Mutating a nanobody against methylmalonyl-CoA epimerase

The target is methylmalonyl-CoA epimerase from Bacillales: MNPFLKKVDHVGIAVHSIEERLPYYQDLLGFELTEMDCLVQQEVKVAFLSSGEIDIELLEPIRDGGAVARFLSRKGEGIHHFALQVDDLESCLQAVNEKNASACLGPPVPGARGRTVAFLDPKLFGGVLVELCQRKNERCAE

The starting nanobody, numbered sequentially rather than by an antibody scheme: QVQLVETGGGLVQPGGSLRLSCTASGFTDDILYWTWYRQAPGKQRELVAVIIVALNVTNYTDSVRGRFTISRDNTKNMVYLQMNSLKPEDTAVYYCNVDRDGSWGQGTQVTVSS

All structures and outcomes here are computed predictions, not experimental measurements.

The first variant mutates the binder's Val53 to Glu and Asn59 to Asp, both in CDR2, and is predicted to diminish binding. Val53 only grazes target Ala67, while Asn59 hydrogen-bonds to the backbone of target Leu105 and Pro107. The variant has no reliable pose; Asp, unable to donate hydrogen bonds, may suit that backbone poorly.

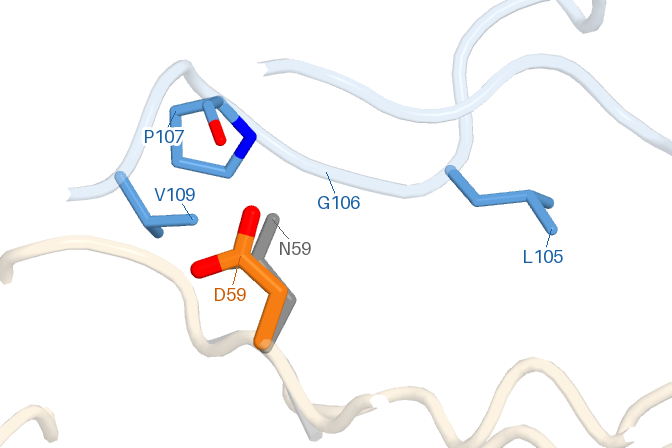
Asn59 to Asp near target Leu105, Gly106 and Pro107, with the old side chain gray, the new one orange and target residues blue. These views use one predicted model apiece and draw its polar contacts as dashes; the text goes by what most predictions agree on, which may be fewer bonds.

With binder Val50 to Arg in CDR2, predicted affinity decreases. Val50 just brushes target Leu105, and the Arg variant cannot be placed confidently, so the contacts offer no explanation.

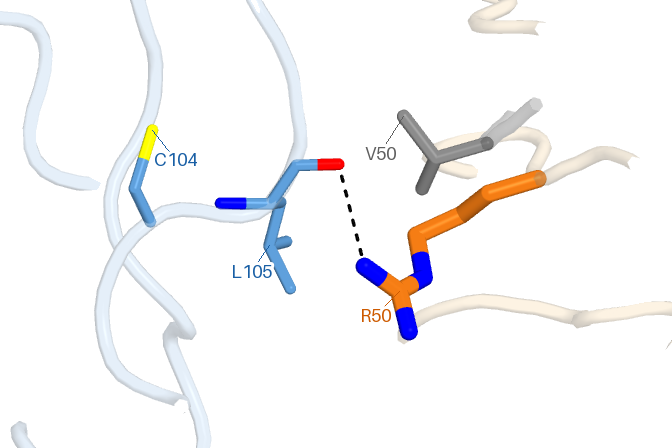
Val50 to Arg beside target Cys104 and Leu105.

Mutating the binder's Leu55 to Ile and Asn56 to Tyr weakens the modelled interaction. In the parent sequence, these CDR2 residues rest on target His80 and Ala67 respectively. The new pose is uncertain, and neither mutation can be singled out.

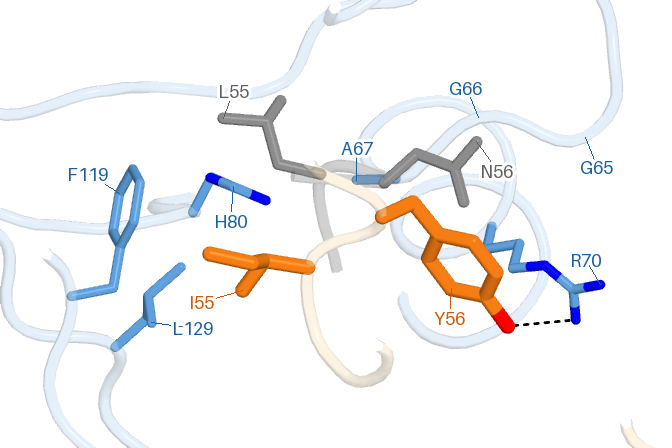
Leu55 to Ile and Asn56 to Tyr near target Ala67, His80 and Phe119.

Binder Leu32 to Ile in CDR1, with Asn56 to Ser, is predicted to diminish binding. Leu32 lies against target Pro122, Lys123 and Gly127. Both mutations could loosen the packing, but there is no dependable pose to confirm this.

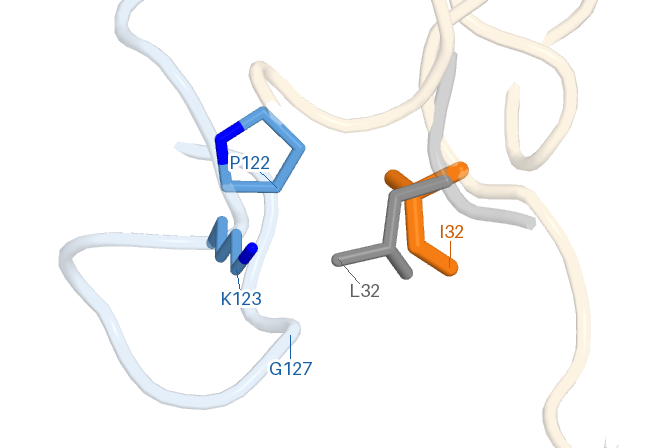
Leu32 to Ile near target Pro122, Lys123 and Gly127.

Binder Asn59 to His leaves predicted affinity about the same. The ring gives up the backbone hydrogen bonds, stays on target Gly106 and Pro107, and reaches Val109 and Phe119. Gains and losses seem to balance, and the parent sequence stays.

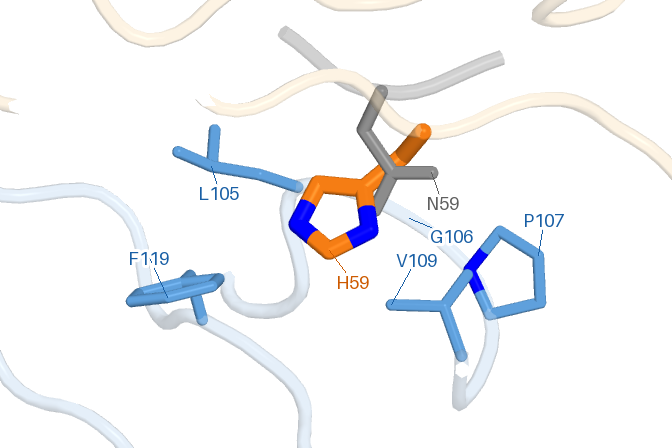
Asn59 to His among target Gly106, Pro107, Val109 and Phe119.

When binder Ala54 to Gln in CDR2 accompanies Asn59 to His, the modelled interface improves. Gln54 keeps alanine's main-chain hydrogen bond to target His80, also bonds to that residue's backbone, and packs against Phe71, His80 and Leu129. Since His59 alone was neutral, the longer, polar-tipped Gln probably supplies the gain. Both mutations enter the parent sequence.

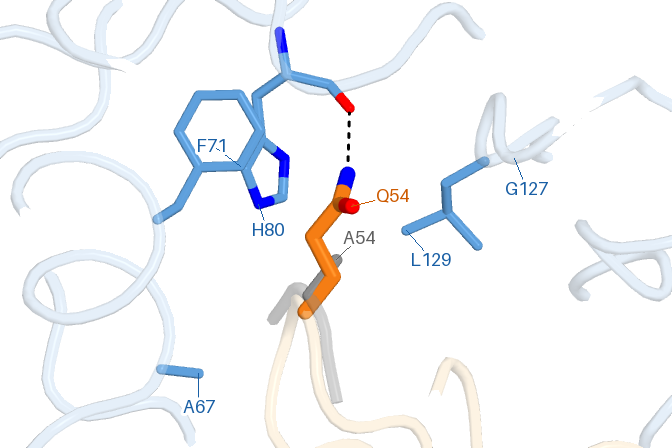
Ala54 to Gln with target Phe71, His80 and Leu129.

Next come binder Ile52 to Trp in CDR2 and Asp99 to Asn in CDR3, and predicted affinity decreases sharply. Ile52 sits on target Leu105 and Phe119, while the main chain of Asp99 bonds to target Lys123. No convincing pose emerges. An indole may be too large for the Ile52 site, though it is not tested alone.

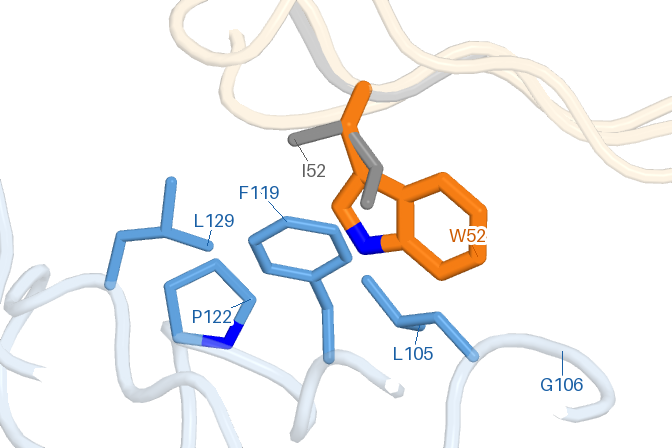
Ile52 to Trp near target Leu105, Phe119 and Leu129.

The modelled interaction is essentially unchanged by binder Leu55 to Met with Asn56 to His. Met55 retains target His80 and Phe119 and trades Gln42 for His81, while His56 settles against Gln42. This looks like an even exchange, and neither mutation is kept.

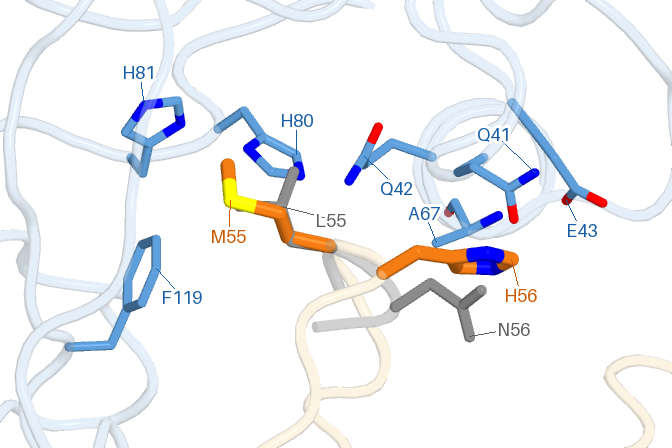
Leu55 to Met and Asn56 to His near target Gln42, His80, His81 and Phe119.

Binder Val57 to Ile in CDR2 makes little difference to predicted binding. Either branched hydrophobe rests on target Phe119, so the extra carbon apparently adds little. Val57 stays.

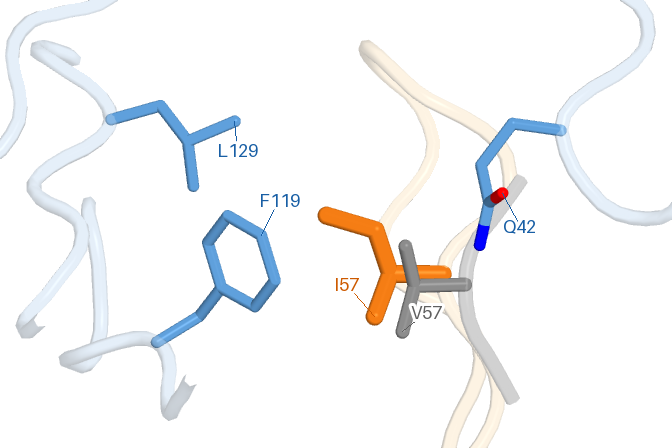
Val57 to Ile against target Phe119.

With binder Tyr33 to Ile in CDR1 and Arg100 to Asn in CDR3, the modelled interface deteriorates badly. Tyr33 packs against target Leu105, Asp121 and Pro122 and hydrogen-bonds to Asp121; Arg100 bonds to the backbone of target Ser102. The variant has no trustworthy pose. Ile lacks the hydroxyl and Asn the reach, so either could be responsible.

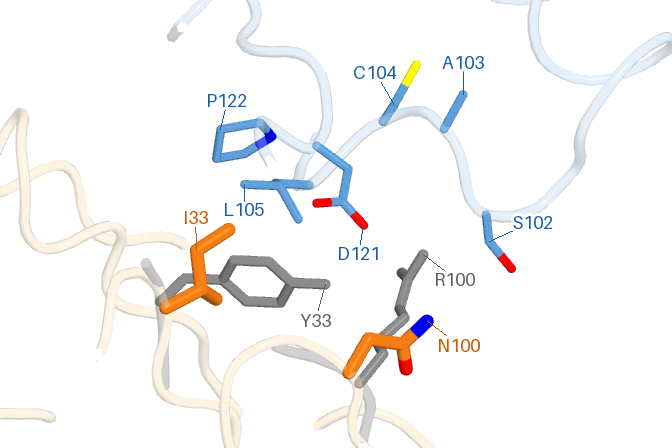
Tyr33 to Ile and Arg100 to Asn near target Ser102, Leu105, Asp121 and Pro122.

Pairing binder Leu55 to Val with Arg100 to Leu decreases predicted affinity. Val55 leaves target Gln42 and His80, keeps Phe119 and picks up Leu129. Leu100 loses the hydrogen bond to target Ser102 and only skims Lys123.

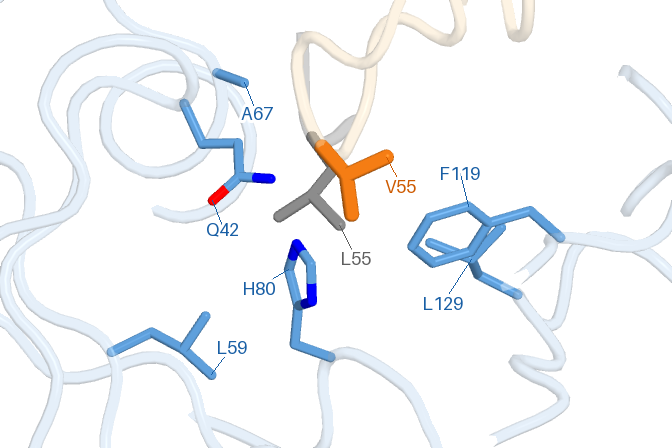
Leu55 to Val near target Gln42, His80, Phe119 and Leu129.

Binder Leu55 to Val alone is predicted to boost binding. Val55 again sits on target Phe119 and Leu129, where a compact hydrophobe may fit more comfortably, and it joins the parent sequence. The previous loss therefore points to Arg100 to Leu, probably because Leu cannot hydrogen-bond through its side chain.

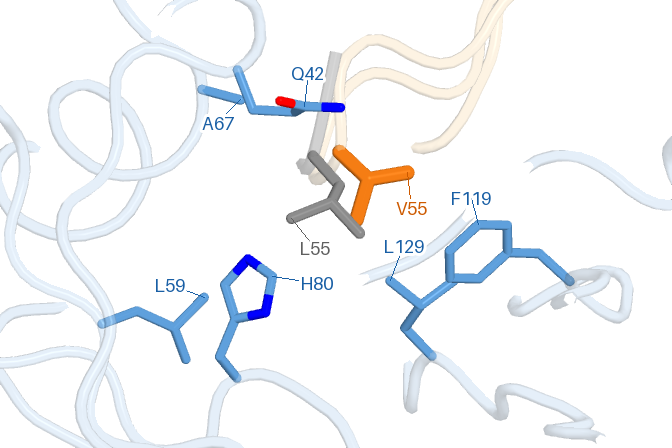
Leu55 to Val with target His80, Phe119 and Leu129.

The modelled interaction gets stronger with binder Leu32 to Phe and Asp99 to Asn. Phe32 covers the same target Pro122, Lys123 and Gly127, and Asn99 keeps the main-chain bond to Lys123. A broader ring may pack better, but the contacts do not explain the gain or apportion it. Both are carried forward, and this tolerance of Asn99 casts further suspicion on Trp52 in the earlier pair.

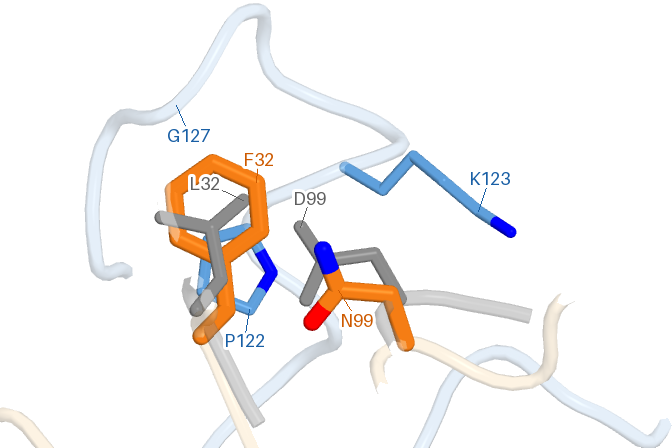
Leu32 to Phe and Asp99 to Asn beside target Pro122, Lys123 and Gly127.

Binder Val50 to Arg is tried on this parent sequence, and predicted affinity increases. Where Val scarcely reached target Leu105, Arg packs against it and hydrogen-bonds to its backbone, as a long donor can. Arg50 is kept. The same mutation was unfavorable in the starting sequence, so its value evidently depends on the intervening changes, perhaps including removal of Asn59, which bonded to the same backbone.

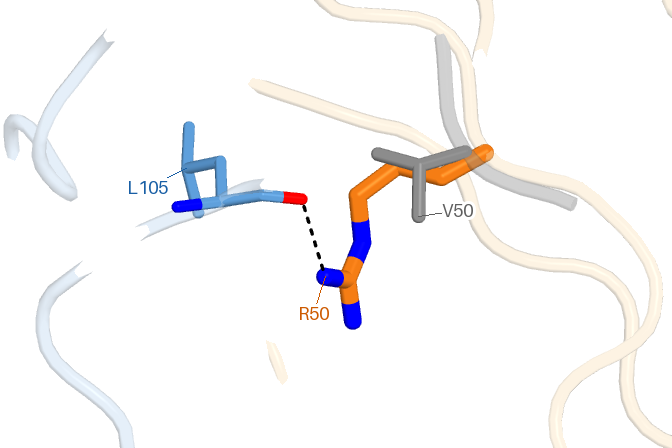
Val50 to Arg beside target Leu105.

Binder Tyr33 to Gln with Val53 to Leu is predicted to diminish binding greatly. Val53 is marginal, near target Ala67 and Arg70, whereas Tyr33 both packs and bonds to target Asp121. The pose is unresolved, but losing the aromatic ring is the likelier cause, since the other variant lacking Tyr33 also fared very poorly.

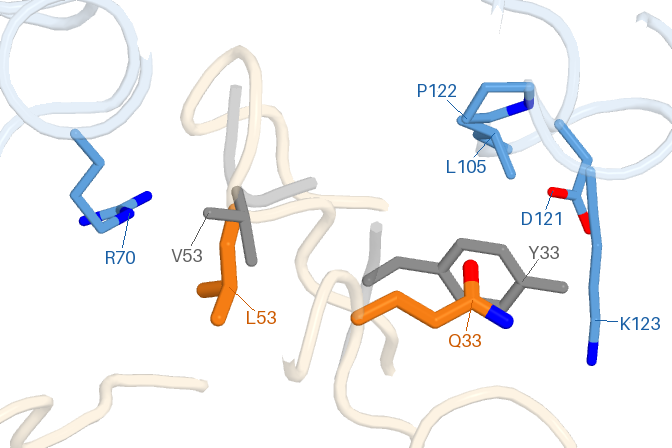
Tyr33 to Gln and Val53 to Leu near target Arg70, Leu105, Asp121 and Pro122.

Mutating binder Phe32 to Thr makes the modelled interaction much weaker. Thr still touches target Pro122 but loses Lys123 and Gly127, suggesting that this surface needs a large nonpolar side chain to span it.

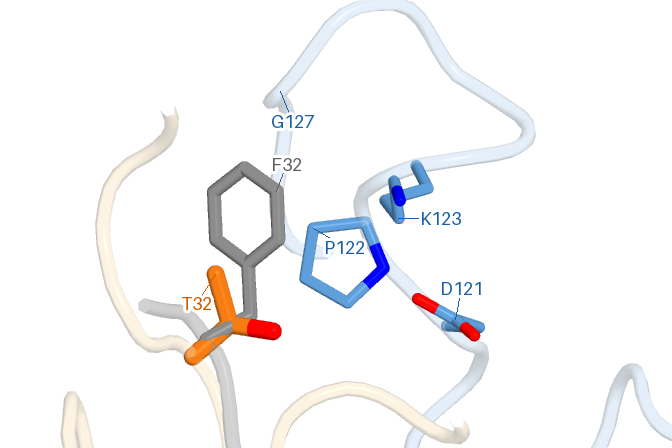
Phe32 to Thr near target Pro122, Lys123 and Gly127.

With binder Val57 to Trp and His59 to Trp, the modelled interface deteriorates. Trp57 touches only the target Val109 and Phe119 that Val already reached, while Trp59 keeps Pro107 but loses Gly106. The added bulk seems to buy nothing.

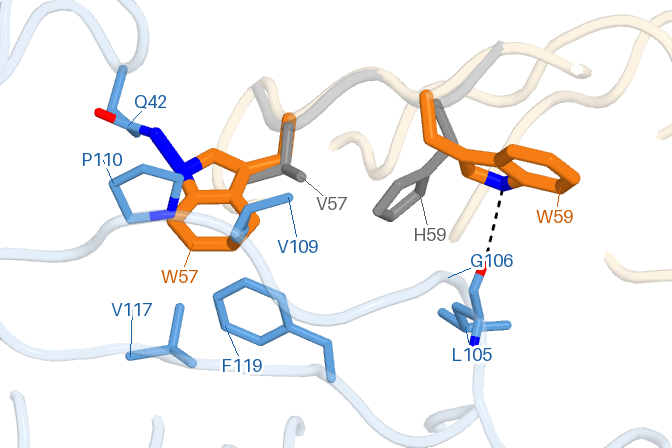
Val57 to Trp and His59 to Trp near target Gly106, Val109 and Phe119.

Predicted affinity decreases with binder Asn99 to Trp. Trp still lies against target Lys123, but the main-chain hydrogen bond is gone, possibly because the large ring displaces CDR3. Asn99 stays.

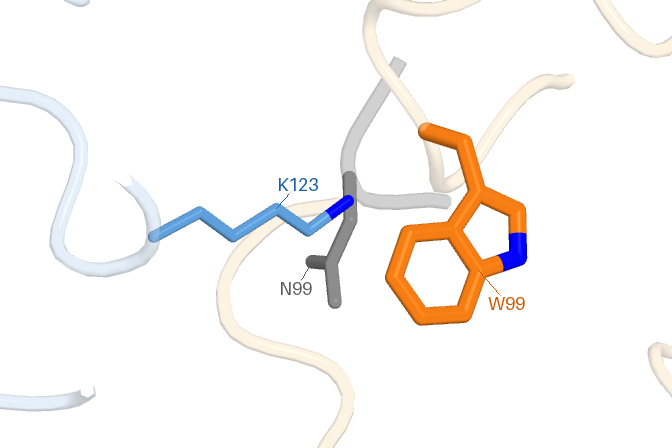
Asn99 to Trp beside target Lys123.

The best design carries Leu32 to Phe, Val50 to Arg, Ala54 to Gln, Leu55 to Val, Asn59 to His and Asp99 to Asn. It has a confident modelled interface and is predicted to bind far better than the start.

Its sequence is: QVQLVETGGGLVQPGGSLRLSCTASGFTDDIFYWTWYRQAPGKQRELVARIIVQVNVTHYTDSVRGRFTISRDNTKNMVYLQMNSLKPEDTAVYYCNVNRDGSWGQGTQVTVSS

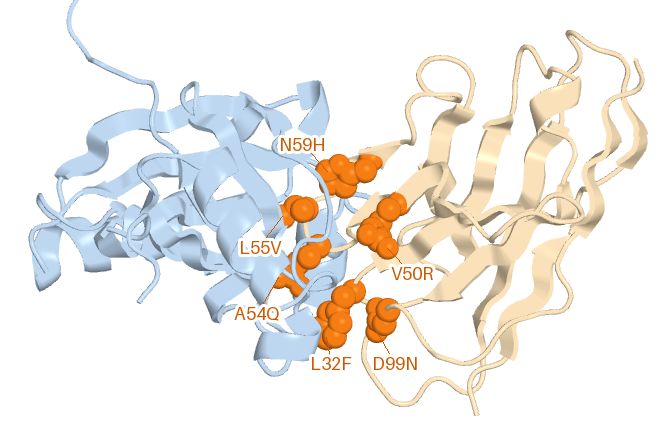
The final complex, with the target pale blue, the binder pale orange and the side chains that differ from the start as orange spheres.

Against this target, the predictions favor aromatic residues in CDR1: Phe32 across target Pro122, Lys123 and Gly127, and Tyr33 bonded to target Asp121. In CDR2 they favor modest hydrophobes, Ile52, Val55 and Val57, around target Phe119, with His59 on the target's Gly106 and Pro107. Long hydrogen-bonding side chains suit the exposed target backbone: Gln54 at His80, Arg100 at Ser102 and, in the improved background, Arg50 at Leu105. Binder position 99 does best with a small polar residue that preserves the main-chain bond to target Lys123. Binder Asp30 forms salt bridges with target Arg74 and Lys75, though it is never varied.

The predictions argue against a small polar residue at binder position 32, against replacing Tyr33 or Arg100, and against Trp at 99. Trp at 52, 57 or 59 also looks unpromising, although those mutations, like the ones at 33, appear only in pairs.